# Binding peptide deformylase, one question at a time

How can a small protein grip a surface that is part oil, part charge and part exposed backbone? Nonpolar side chains favor burial, whereas polar groups need new partners when they lose their water. This site on Chryseobacterium peptide deformylase poses both problems to a 65-residue minibinder. Nothing here has been made or tested; all structures and binding effects are computed.

Target sequence: MLSFSAEINPTDPNTAVLVKRMKESLLSTDGGVGIAAPQVGINRRIIWVQRFDKEGTPLEYFINPVIVWRSDLQNLGPEGDLSIPDFRDQFYRSKVIQLEYVDLKGQKYSEIVEGFTAVIFQHEIDHLFGILISDKKEKEKNDSYKKVEAYQKSDLNRR

Starting binder: MKRKRIKFDKRERELFDELFNAQDNMSDEELKEKISSDPELDKFVQKMMKILGKDDPNVMDYFKF

Every replacement is in the binder. Each candidate is built on the best design so far, the template, and its replacements carry forward only if it is predicted to bind better.

## F8L

Binder loop residue F8 rests against target F52 and T57, with backbone hydrogen bonds to target G56 and T57. In what direction, if any, would F8L move binding?

Prediction: Downward. Leucine keeps the packing partners but loses the bond to T57, and binder I6 leaves target F52. The broad ring probably fits this surface better.

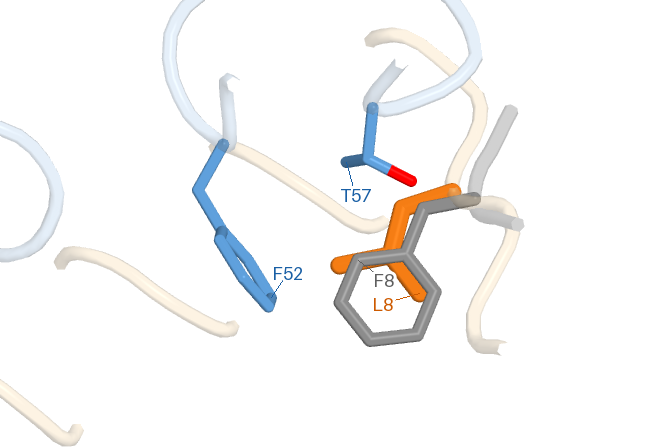
F8L beside target F52 and T57, with the old side chain gray, the new one orange and target residues blue. Here and below, any dashes link polar atoms that lie close in one sampled model; the discussion ignores those that don't recur across predictions.

## K64E

Near the binder's C terminus, K64 touches target L82 and pairs its backbone with target G31 and V33. Claim: the K64E candidate binds better than the template. Agree or disagree?

Prediction: Disagree; it binds far worse. No reliable bound arrangement emerges. A negative charge may be unwelcome near target D30 and D81.

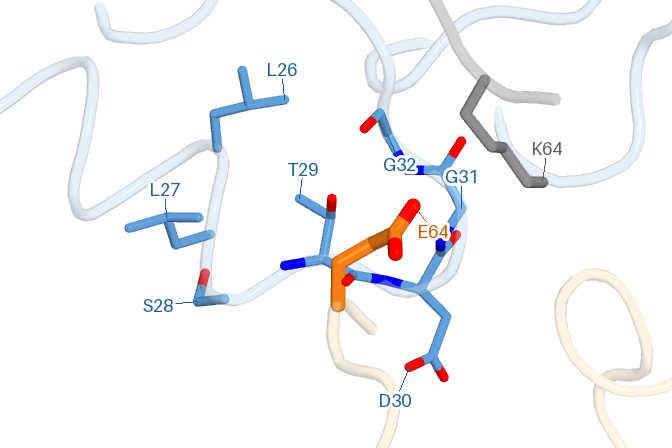
K64E overlaid on the template's pose, near target D30, G31 and G32.

## F20R

F20, in the binder's first helix, lies against target N75, G115, F116 and V119. True or false: F20R would favor binding.

Prediction: False; it strongly disfavors binding. The complex cannot be placed with confidence. This largely nonpolar patch presumably offers little compensation for burying arginine's charge.

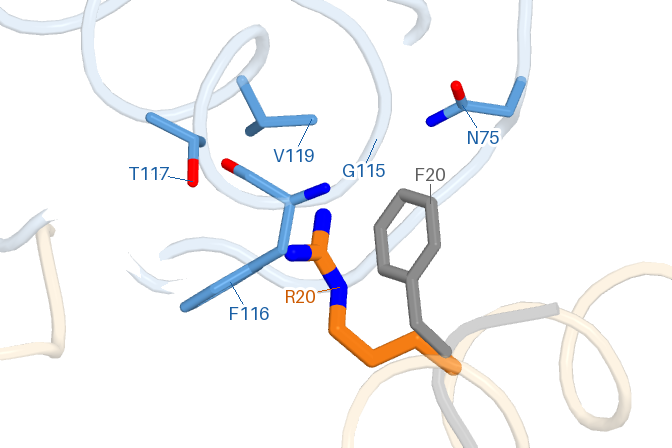
F20R superimposed on the template's pose, with target N75, G115, F116 and V119.

## I6T + F16Y + F20L

Binder I6 touches target F52 and hydrogen-bonds through its backbone to target Q50 and T57. Along the first helix, F16 meets target F52 and F116, and F20 also meets F116. Would I6T + F16Y + F20L count as affinity maturation?

Prediction: No, affinity erodes sharply. The binder's position becomes uncertain. Two hydroxyls arrive at nonpolar contacts while a ring disappears, and their effects cannot be separated.

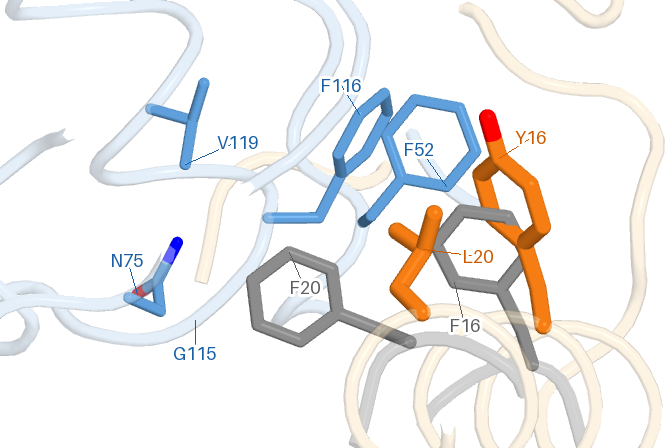
F20L and F16Y laid onto the template's pose, with target F52, F116 and V119.

## F63I + F65T

In the binder's tail, F63 contacts target V33, F52 and F116. Terminal F65 nestles among target V33, E79, F116, V119, I120 and H123, its backbone bonding to target Q39, G80 and L82. Which way, if any, would F63I + F65T shift binding?

Prediction: Steeply downward. No convincing complex forms in the model. Smaller, branched side chains probably leave aromatic-sized spaces unfilled, though either replacement could be responsible.

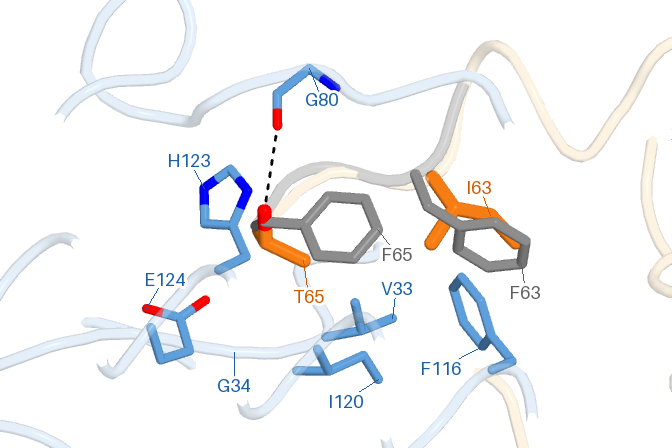
F65T and F63I among target V33, F116, I120 and H123.

## F8Q + F20K + F65L

These binder rings occupy separate places: F8 by target F52 and T57, F20 by target G115 and V119, and F65 by target I120 and H123. Claim: F8Q + F20K + F65L makes a better binder. Agree or disagree?

Prediction: Disagree; it is much weaker. There is no trustworthy pose to inspect. Removing rings across the interface plausibly costs too much packing, but no single replacement can be blamed.

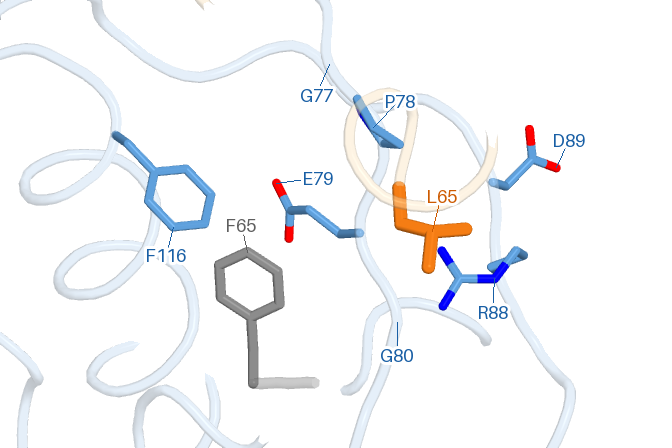
F65L overlaid on the template's pose, near target E79, G80 and F116.

## I6N + F20V + F65R

Binder I6 leans on target F52, while F20 and F65 both touch target F116 and V119. True or false: I6N + F20V + F65R would favor binding.

Prediction: False, by a wide margin. The binding mode is unresolved. Arginine might in principle pair with target E79, but together these replacements probably sacrifice too much nonpolar contact.

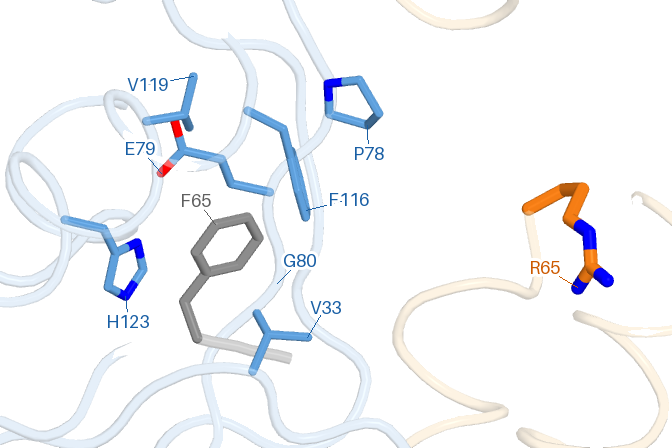
F65R superimposed on the template's pose, with target E79, F116, V119 and H123.

## F20K + L52F

Binder F20 covers target G115, F116 and V119, whereas binder L52, in the third helix, only grazes target G31. Would F20K + L52F mature affinity?

Prediction: No, affinity falls heavily. The model finds no dependable placement. By analogy with arginine, lysine at 20 is the likelier culprit, although L52F is not examined alone.

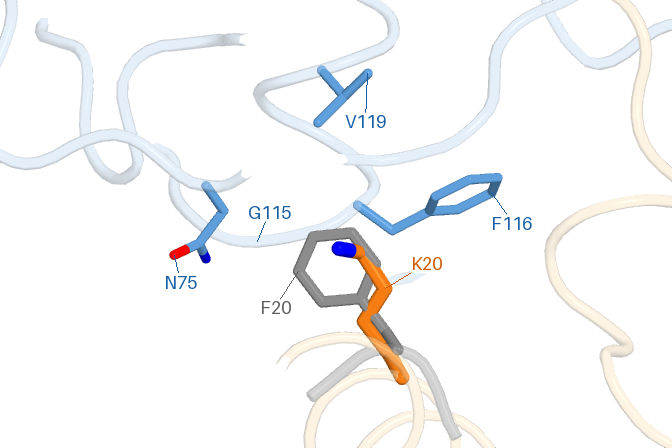
F20K beside target N75, G115, F116 and V119.

## F20L

Here binder F20, on the patch around target F116 and V119, gives way to another nonpolar residue, with nothing else altered. Where would F20L take binding?

Prediction: Far downward. Again the pose is uncertain. Since no charge is introduced, the patch seems to need phenylalanine's size and flat shape as well as its oiliness.

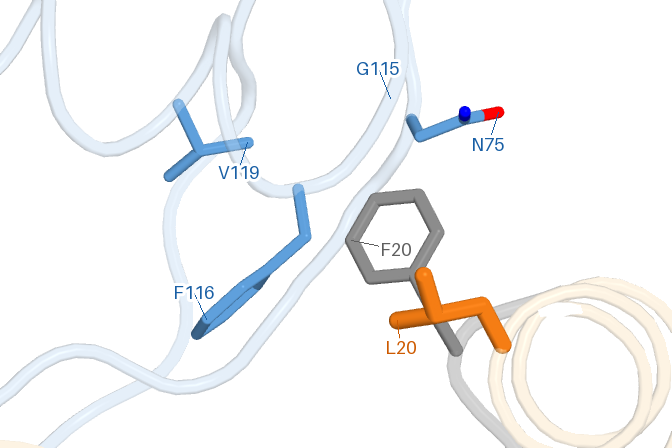
F20L against target N75, G115, F116 and V119.

## I6L

Binder loop residue I6 packs against target F52 while its backbone bonds to target Q50 and T57. Claim: the isomeric replacement I6L improves on the template. Agree or disagree?

Prediction: Agree, it binds better. Leucine keeps those contacts, and neighboring binder R5 gains hydrogen bonds to target Q50 and the G32 backbone, plus contact with target L59. Moving the branch away from the backbone may let the loop settle more comfortably. I6L enters the template.

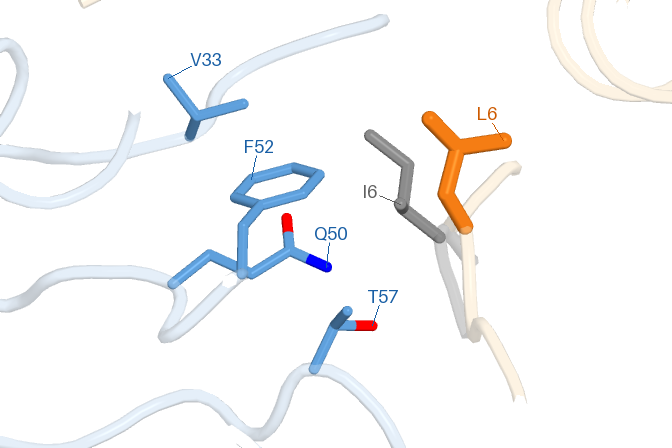
I6L with target V33, Q50, F52 and T57.

## F65Q

Binder F65 fills the pocket lined by target V33, F116, V119, I120 and H123. True or false: F65Q would favor binding.

Prediction: False; it disfavors binding. Glutamine hydrogen-bonds to the backbone of target P78 and G80, but gives up target V33, F116 and V119 and the backbone bonds to target Q39 and L82. The new polar contacts apparently cannot repay those losses.

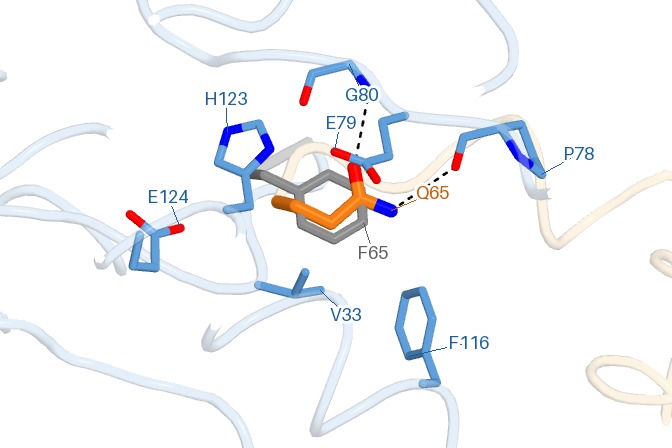
F65Q among target V33, P78, G80, F116 and H123.

## R5I + L6A

In the binder's N-terminal loop, R5 hydrogen-bonds to target G32 and Q50 and touches target L59, while L6 rests on target F52. Is R5I + L6A an affinity-maturing change?

Prediction: No, it erodes affinity. Isoleucine finds no lasting partner, and alanine keeps its backbone bonds without reaching F52. Binder R3 takes over the bonds to G32 and Q50, so lost packing may be the greater cost.

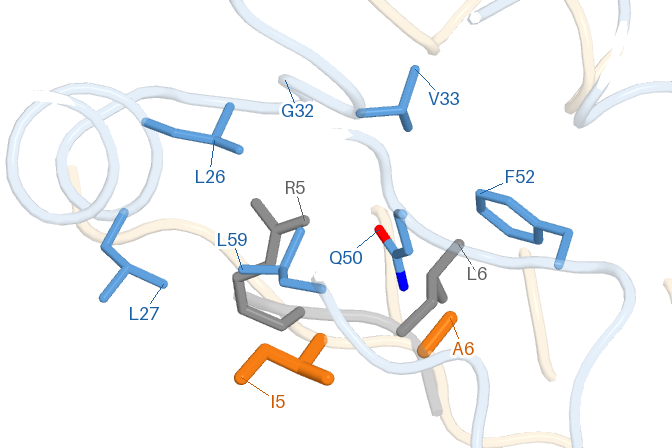
R5I and L6A near target G32, Q50, F52 and L59.

## F8Y + F16L

Binder F8 and F16 share target F52. F8 also pairs its backbone with target G56, and F16 reaches target F116. In what direction, if any, would F8Y + F16L move binding?

Prediction: Sharply downward. Both keep their packing partners, but the bond to G56 disappears, as do binder L6's backbone bonds to target Q50 and T57. The loop may be pulled out of register, though we cannot say by which replacement.

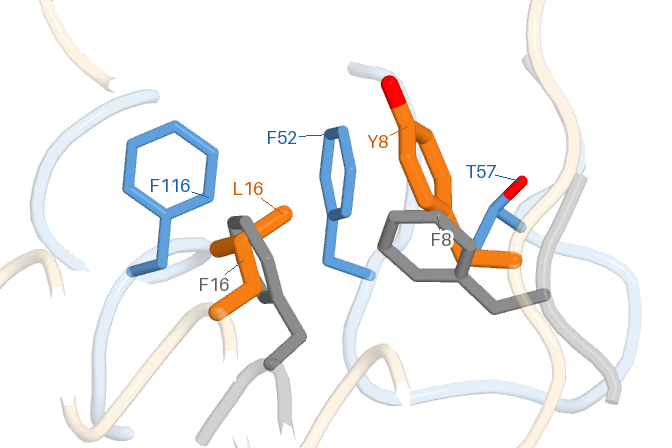
F8Y and F16L with target F52, T57 and F116.

## R3K

In the current template, R3 near the binder's N terminus has no persistent target contact. Claim: the R3K candidate is the better binder. Agree or disagree?

Prediction: Disagree; it is about equal. Lysine forms a salt bridge with target D30, but an exposed ion pair competes with water and may add little. The template keeps R3.

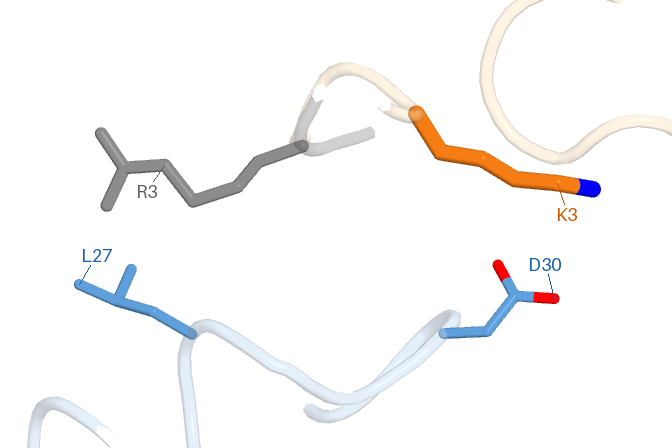
R3K near target L27 and D30.

## L6M + F63Y

Binder L6 touches target F52 and bonds through its backbone to target Q50 and T57. Binder F63 sits among target V33, F52 and F116. True or false: L6M + F63Y would favor binding.

Prediction: False; binding suffers greatly. Methionine retains only the T57 bond, while tyrosine keeps the old ring's contacts. A loosened loop or a poorly accommodated hydroxyl could contribute, but the contacts do not clearly explain so large a drop.

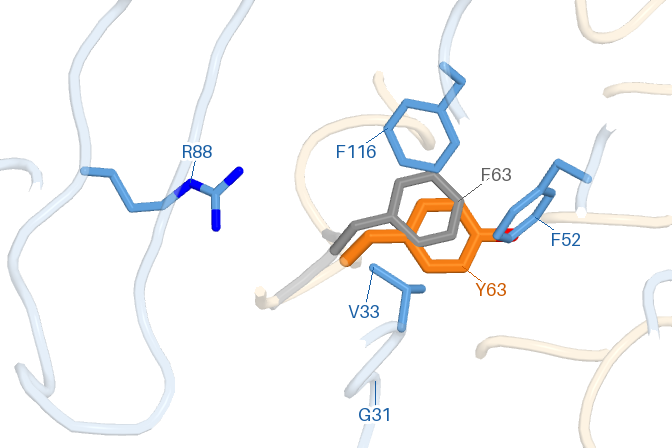
F63Y among target G31, V33, F52, R88 and F116.

## R13V + K64F

R13, in the binder's first helix, lies along target K54, E55 and T57 and bonds to K54's backbone. Binder K64 touches target L82 and pairs its backbone with target G31 and V33. Would R13V + K64F mature affinity?

Prediction: Yes, it matures affinity. Valine touches target D53 instead. Phenylalanine preserves the backbone pairing and spreads across target G80, D81 and L82. That broader packing may help, but the credit belongs to the pair, and both enter the template.

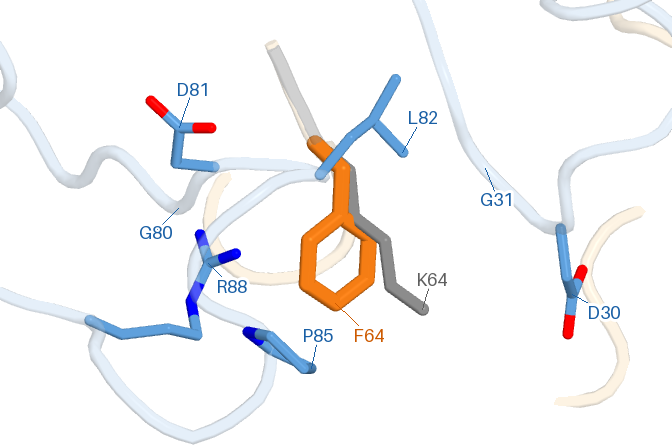
K64F beside target G31, G80, D81 and L82.

## R3L + F16L + F64Y

Binder R3 now brushes target D30, F16 spans target F52 and F116, and F64 covers target G80, D81 and L82. Which way, if any, would R3L + F16L + F64Y shift binding?

Prediction: Downward. L3 scarcely meets the target, L16 loses target F116, and Y64 loses target D81 and the backbone bond to target G31. Thinner contact at both helix and tail could explain the decline.

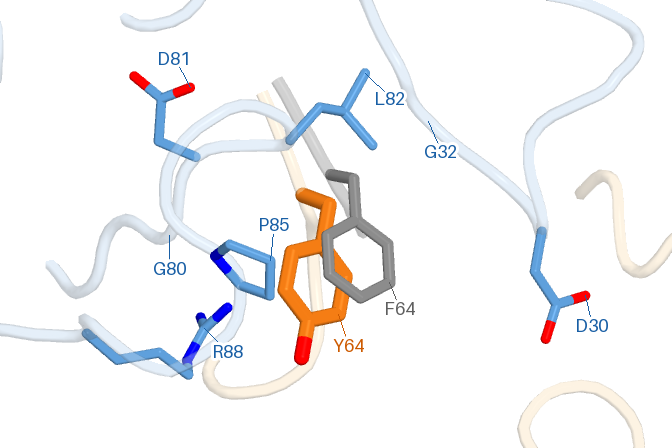
F64Y near target D30, G80, D81 and L82.

## Q23W + D24L + F64I

On the binder's first helix, Q23 skims target L76, G77 and P78, while D24 touches target N75 and bonds to L76's backbone. Binder F64 lies over target G80, D81 and L82. Claim: Q23W + D24L + F64I outbinds the template. Agree or disagree?

Prediction: Agree, it binds better. Tryptophan settles on P78, and leucine keeps N75 without the hydrogen bond. Isoleucine retains D81, L82 and the backbone pairing. Ring-on-proline packing is a plausible gain, though no replacement is isolated. All three carry forward.

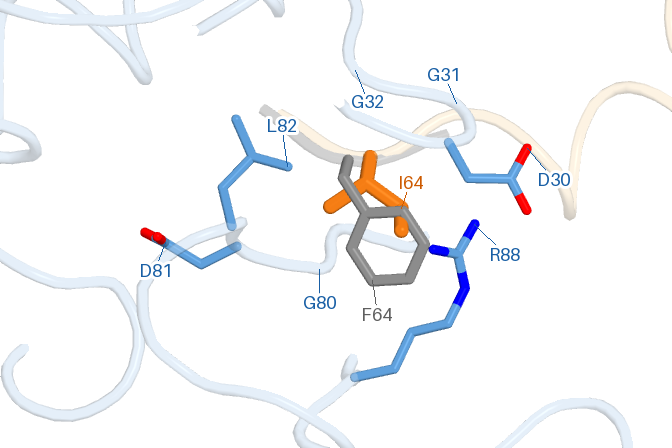
F64I with target G31, G80, D81 and L82.

## L24Q + M49H + I64F

Binder L24 touches target N75, M49 in the third helix has no stable target contact, and I64 meets target D81 and L82. True or false: L24Q + M49H + I64F would favor binding.

Prediction: False; it disfavors binding. Glutamine restores the bond to target L76, histidine finds no steady partner, and phenylalanine trades D81 for target G31 and G80. These contacts do not explain the decline; M49H might disturb the binder's own fold.

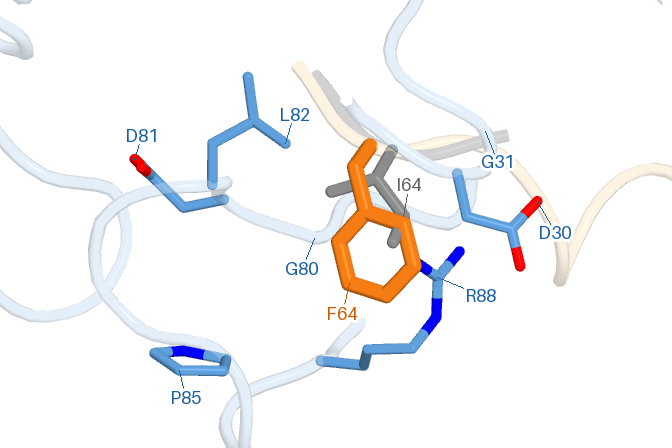
I64F beside target G31, G80, D81 and L82.

## What does this target want?

The best design carries I6L + R13V + Q23W + D24L + K64I relative to the start. It is predicted to bind far better, with a confidently modelled interface.

Final binder: MKRKRLKFDKREVELFDELFNAWLNMSDEELKEKISSDPELDKFVQKMMKILGKDDPNVMDYFIF

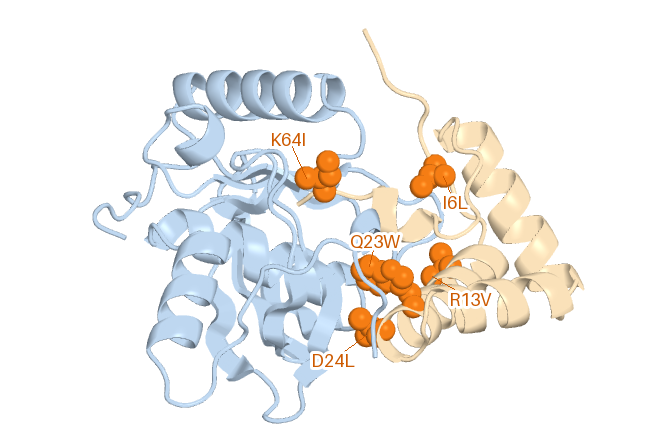
The final complex, with the target pale blue, the binder pale orange and side chains that differ from the start as orange spheres.

The predictions favor a cluster of binder phenylalanines around target F52, F116 and V119. Single replacements support F20 most strongly, followed by F65 and F8. F16 and F63 also appear worth keeping, although they change only alongside other residues.

Around that core, the predictions favor leucine at binder position 6 and intact backbone bonds from the binder's loops to target G31, V33, G56, T57 and L82. Position 64 accommodates a nonpolar side chain against target L82. Valine at 13, tryptophan at 23 and leucine at 24 are favored as parts of combinations.

They argue against charge or a smaller side chain at binder position 20, glutamate at 64, and trading the ring at 65 for polar contacts. An added hydrogen bond or salt bridge does not by itself improve predicted binding here.